A nanobody against a bacterial PilZ domain-containing protein

A histidine on a strand near the amino terminus lay at the centre of the modelled site on this target, a bacterial PilZ domain-containing protein. All structures and binding outcomes described here were predicted by computer, and none was measured.

Target: MAETMDPHSIVVVSLHSPKERLWGELLDVSSAGVTLRGIDLGSFDHFVSEVLHPEGDRIGLPTLFFPMLRIERIALDEARGSVPSLAETFEKKVGRSLVDYLAQFA

Starting nanobody: QLQLVESGGGLVQAGGSLRLSCTASGSVAIMGWFRQGPGKEREFVASIYWDDGITYYADSVKGRFTISRDNAKNTLYLQMNSLKSEDTAVYYCAAIASGATLGKFAHWGKGTRVTVSS

Predicted complex (target, then binder):
Amino acid sequence: MAETMDPHSIVVVSLHSPKERLWGELLDVSSAGVTLRGIDLGSFDHFVSEVLHPEGDRIGLPTLFFPMLRIERIALDEARGSVPSLAETFEKKVGRSLVDYLAQFA
Amino acid sequence: QLQLVESGGGLVQAGGSLRLSCTASGSVAIMGWFRQGPGKEREFVASIYWDDGITYYADSVKGRFTISRDNAKNTLYLQMNSLKSEDTAVYYCAAIASGATLGKFAHWGKGTRVTVSS
């Protein structure tokens, strides 16, 4: 089966003007833009740390919208060779799947 | 292992209504409906987070279709109103199982045919 970019897919969204890379759960793609439950890709380790060692209420991923004019590309969060995907890394470190974790914050 | 069984397809006149059902045999995080029309690729229709019931719809069905679920019966529904000929397709129930690592619909029913006549 060919991989598809359906809603709920875990993705990396590359933006321009300015350049940013966001990681998270894809919720919607329309002519107007992209809705993502996500964070800056560079904040992934911090997010894992907060999930493992919460200071208070458990955290989710914020819902973000990006106008289509800012979208450079959307890529699936996939393993590449020996490098696991970020969703796989989350599960290994946290002990829960990302999908199950995020479903509690919908 | 997770099994999905659809029902409720049939022939209906344009402007009519039809309700699809899908029973899941196991624990799911997200369920959804996809469809494949004649000579077309499979396309997303709607999805629902199983626990809190938050829904998402393809633009082509917004305002006409309603996805819902009954947690006690572990059953997904699609209420289709104001049907058009372009809604003619095989409709598939799909799920992201609880515990799935990827946000991927990896479990699929066999499909139920919906034909909308003019």

Residues are numbered sequentially along each chain, without an antibody scheme. At the start, binder Ile30, Tyr49, Tyr56, Ile96 and Phe105 enclosed target His8, and binder Ser47 hydrogen-bonded to it. Each variant was made from, and compared with, the best design so far, called the template.

Variant 1. Following G99L, the binder was predicted to bind far less tightly. Its Gly99 had made a backbone hydrogen bond to target Asp100, but leucine gave no reliable pose. The loop may have needed glycine's small size or flexibility to approach that helix.

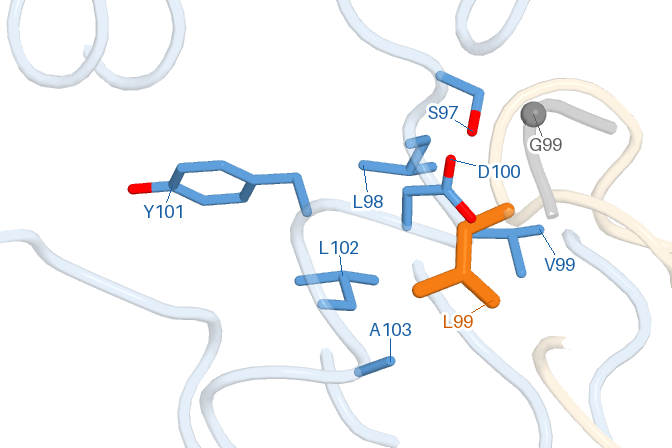
G99L overlaid on the earlier pose near target Asp100, with the old side chain gray, the new one orange and target residues blue. Throughout, dashed lines are the polar contacts of just the one model drawn; the discussion ignores those that don't recur across predictions.

Variant 2. Y49D+G99D+T101S was predicted to be strongly affinity-reducing. Binder Tyr49 had hydrogen-bonded to target His8, Glu25 and Arg37, Gly99 to target Asp100, and Thr101 to target Glu91. No dependable complex emerged, and no single mutation could be blamed.

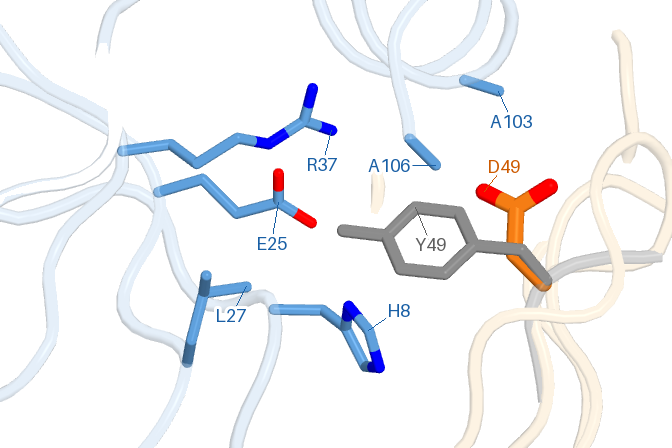
Y49D overlaid on the earlier pose, with target His8, Glu25 and Arg37.

Variant 3. In the modelled complex, Y49N was roughly affinity-neutral. The binder, however, sat differently: the tyrosine's network was gone, and Asn49 only grazed target Leu64 and Phe65. The tie therefore did not show that asparagine could do the tyrosine's job.

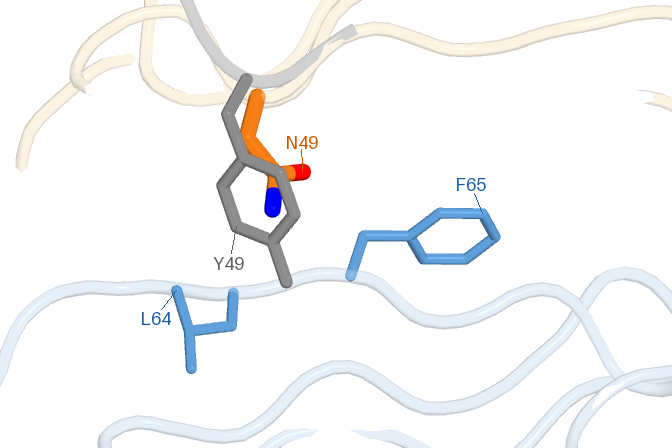
Y49N near target Leu64 and Phe65, with the old binder overlaid on the new pose.

Variant 4. With S47A+G99S+K104M, much weaker binding was predicted. The binder lost the hydroxyl that bonded to target His8, the glycine beside target Asp100 and the charge paired with target Glu3. It could not be placed reliably, and the three effects were inseparable.

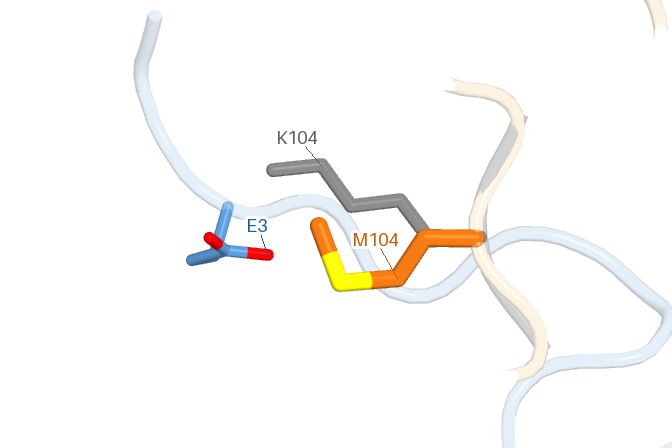
K104M overlaid on the earlier pose, with target Glu3.

Variant 5. The prediction for Y49F was a large loss of affinity. Phenylalanine retained the ring that had rested against target His8, Ala103 and Ala106, yet no settled pose resulted. Only the hydroxyl was missing, suggesting that the original arrangement depended on its hydrogen bonds in the polar patch of target His8, Glu25 and Arg37.

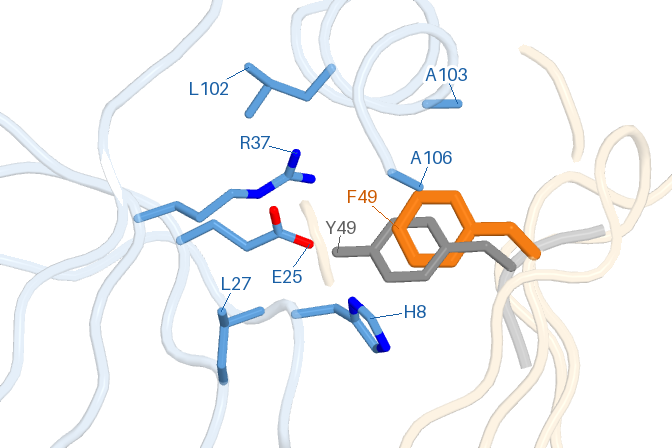
Y49F with target His8, Glu25, Arg37, Ala103 and Ala106.

Variant 6. For the modelled complex, S98R+A100S+K104R was affinity-enhancing, and it became the template. Binder Arg98 lay against target Asp100, which serine had scarcely reached, plausibly adding a favorable pairing of charges. Binder position 100 remained at the margin of target Ser97 and Val99. Binder Arg104 gave up the lysine's salt bridge to target Glu3 and only brushed target Ser9 and Leu76, while binder Arg42 gained a bridge to target Asp6. Credit could not be assigned to any one mutation.

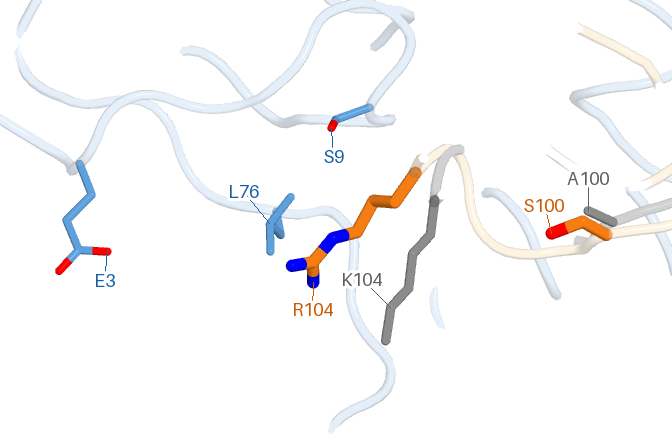
K104R and A100S with target Glu3, Ser9 and Leu76.

Variant 7. After I30W, the binder was expected to hold the target far less tightly. Its Ile30 had pressed against target His8. The indole was probably too bulky for this enclosed position, and no convincing pose was found.

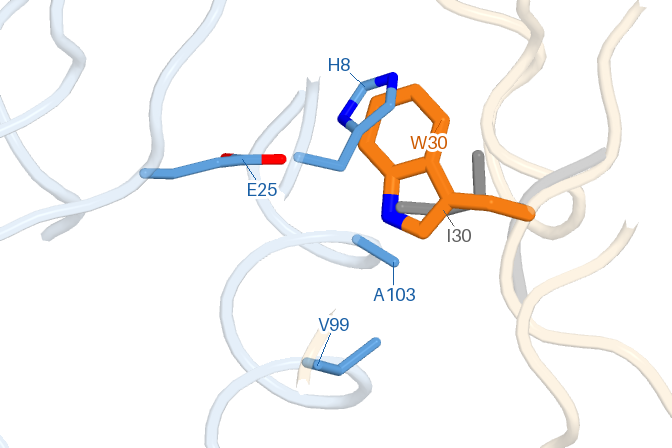
I30W overlaid on the earlier pose, with target His8, Glu25, Val99 and Ala103.

Variant 8. S100E was computed to be affinity-reducing. Binder Ser100 had only skimmed target Ser97 and Val99, whereas glutamate made a backbone hydrogen bond to that serine. The contacts did not explain the loss.

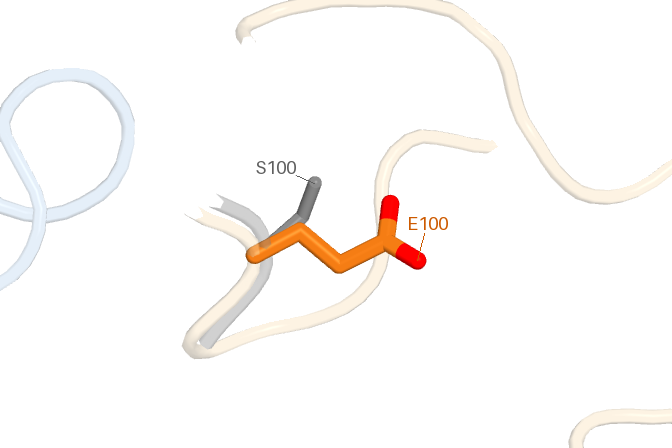
S100E, with no target residue close enough to be drawn.

Variant 9. In the predicted complex, I54T enhanced affinity, and it was carried forward. Binder Ile54 had leaned on Ala106, the last residue of the target chain, which threonine hardly touched. A smaller, polar side chain may have suited this edge, although the contacts revealed no gain.

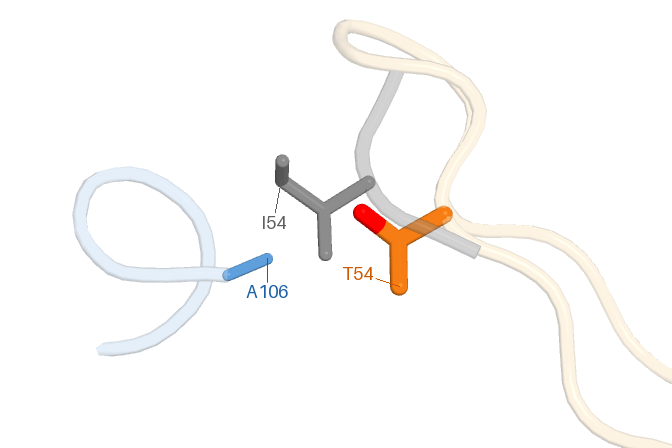
I54T with target Ala106.

Variant 10. Following D52T, tighter binding was predicted, and the mutation joined the template. The binder's aspartate had made only glancing contact with target Ala106, whereas threonine packed against it. A neutral side chain bearing a methyl group was plausibly a better neighbor for alanine than a carboxylate.

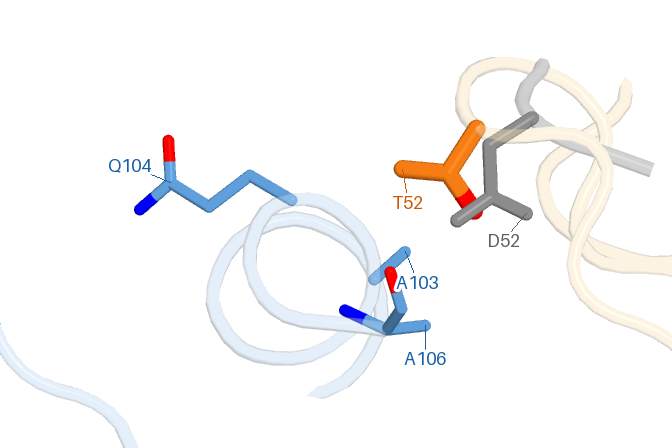
D52T with target Ala103, Gln104 and Ala106.

Variant 11. I30H was predicted to reduce affinity sharply. With an imidazole replacing the isoleucine against target His8, the binder had no well-defined placement. Together with the tryptophan result, this suggested a need for a compact aliphatic side chain.

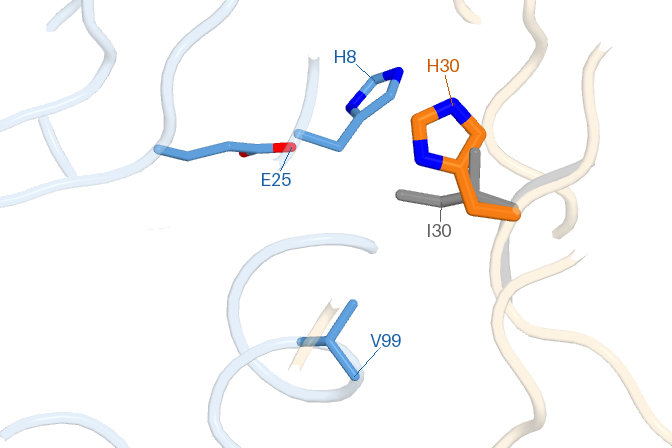
I30H overlaid on the earlier pose, with target His8, Glu25 and Val99.

Variant 12. In the modelled complex, G103D was strongly affinity-reducing. Binder Gly103 had only lightly touched target His8 and Val99 in the template, yet aspartate left the pose unresolved. Glycine probably permitted a close approach or a loop shape that a charged side chain could not.

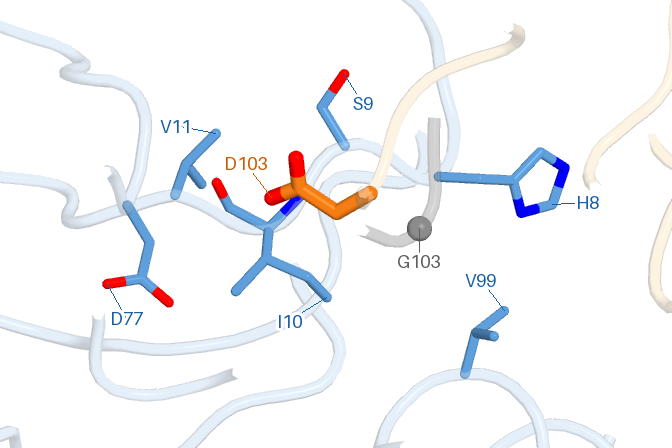
G103D overlaid on the earlier pose, with target His8, Ser9, Asp77 and Val99.

Variant 13. With Y49Q+Y56T+G99R, the binder was predicted to bind much less tightly. Its Gln49 kept none of the tyrosine's hydrogen bonds, its Thr56 lost the packing against target His8 and Leu27, and its Arg99 lost the backbone bond to target Asp100. Binder Arg98 gained a salt bridge to target Asp100 and a backbone bond to target Ser97, but these evidently did not offset the combined losses.

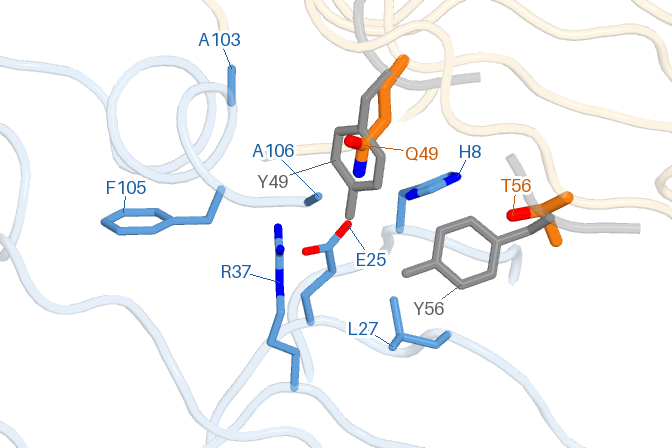
Y49Q and Y56T with target His8, Glu25, Leu27 and Arg37.

Variant 14. The prediction for S100V was reduced affinity. Like glutamate, valine turned a marginal contact into a backbone hydrogen bond with target Ser97. Since charged and nonpolar replacements both fared worse, small size may have mattered more than that bond.

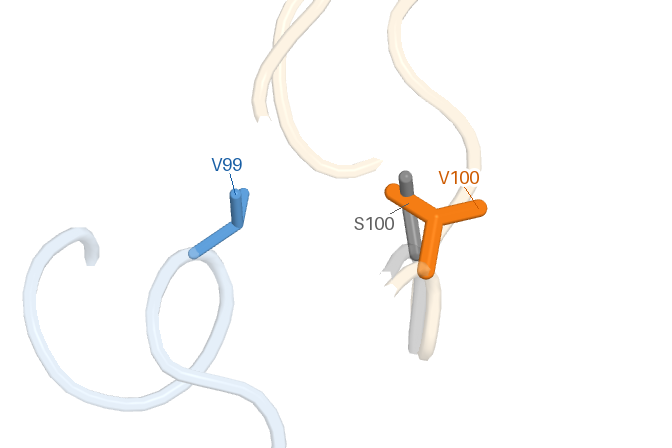
S100V with target Val99.

Variant 15. For the computed complex, T101Y was affinity-reducing. Binder Thr101 had fitted against target Glu88 and Glu91 and hydrogen-bonded to the latter; tyrosine kept only the packing on Glu91. Binder Ile96 also lost contact with target Val99, although binder Ser100 and Gly103 gained backbone bonds to target Ser97 and Ser9, respectively. The large ring seemed to shift the loop.

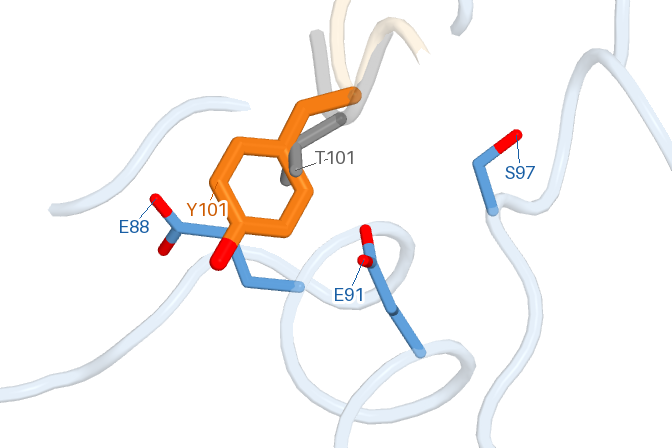
T101Y with target Glu88, Glu91 and Ser97.

Variant 16. After Y49L+Y56F+R104Y, far weaker binding was expected. The binder lost both tyrosine hydroxyls near target His8, along with Arg104, which by now formed a salt bridge with target Glu3. No trustworthy pose remained. Judging from Y49F, the change at position 49 could have sufficed, but it was not isolated here.

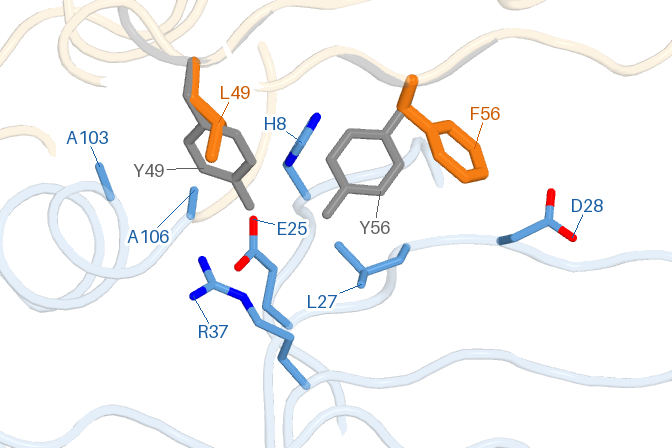
Y49L and Y56F overlaid on the earlier pose, with target His8, Glu25, Leu27 and Arg37.

Variant 17. F105L was computed to be strongly affinity-reducing. Binder Phe105 had rested on target His8, whereas leucine made no lasting contact and the binder adopted another pose. The broad aromatic surface was probably needed against the imidazole.

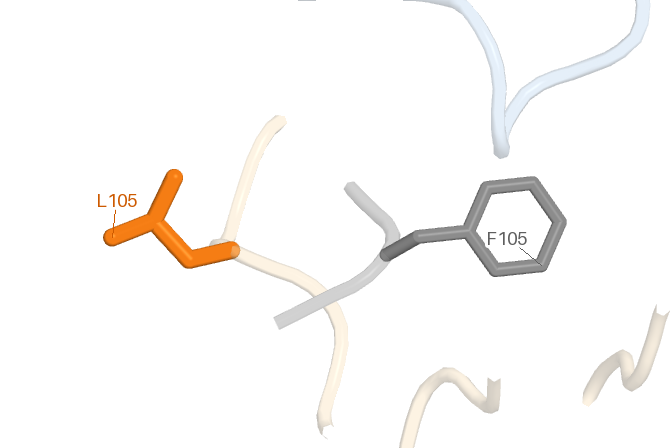
F105L, with the old binder overlaid on the new pose and no target residue close enough to be drawn.

Variant 18. In the modelled complex, R104N was about affinity-neutral, and the template was retained. The salt bridge to target Glu3 disappeared, as did a hydrogen bond from binder Arg42 to target Thr4. These contacts with the target's amino-terminal loop apparently contributed little.

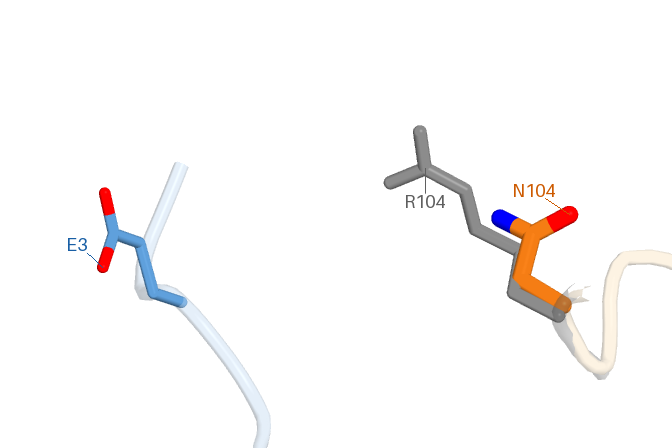
R104N with target Glu3.

The best design was variant 10, which carried D52T+I54T+S98R+A100S+K104R. It was predicted to bind far better than the starting nanobody, with a confidently modelled interface. In it, binder Thr54 packed against target Ala106 and hydrogen-bonded to its backbone, a bond not seen when I54T first appeared.

Final nanobody: QLQLVESGGGLVQAGGSLRLSCTASGSVAIMGWFRQGPGKEREFVASIYWDTGTTYYADSVKGRFTISRDNAKNTLYLQMNSLKSEDTAVYYCAAIARGSTLGRFAHWGKGTRVTVSS

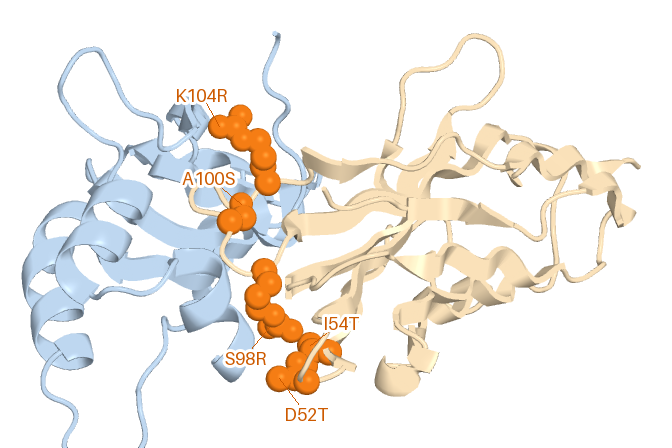
The whole final complex, with the target pale blue, the binder pale orange and the side chains that differ from the start as orange spheres.

Above all, the predictions favored a close enclosure of target His8: compact, aliphatic Ile30, aromatic Phe105, and Tyr49, whose hydroxyl suited target Glu25 and Arg37 as well. Binder Ser47 and Tyr56 completed the enclosure, although neither was tested alone. In the binder's long loop, the predictions favored glycine at 99 and 103, a small residue at 100 and threonine at 101, facing target Glu91. Gains came at the rim, from binder threonines at 52 and 54 beside target Ala106, and possibly from Arg98 against target Asp100, while the charge at binder position 104 seemed dispensable. The changes to avoid were rings at binder position 30, loss of the hydroxyl at 49 or the ring at 105, and larger side chains at 99, 100, 101 or 103.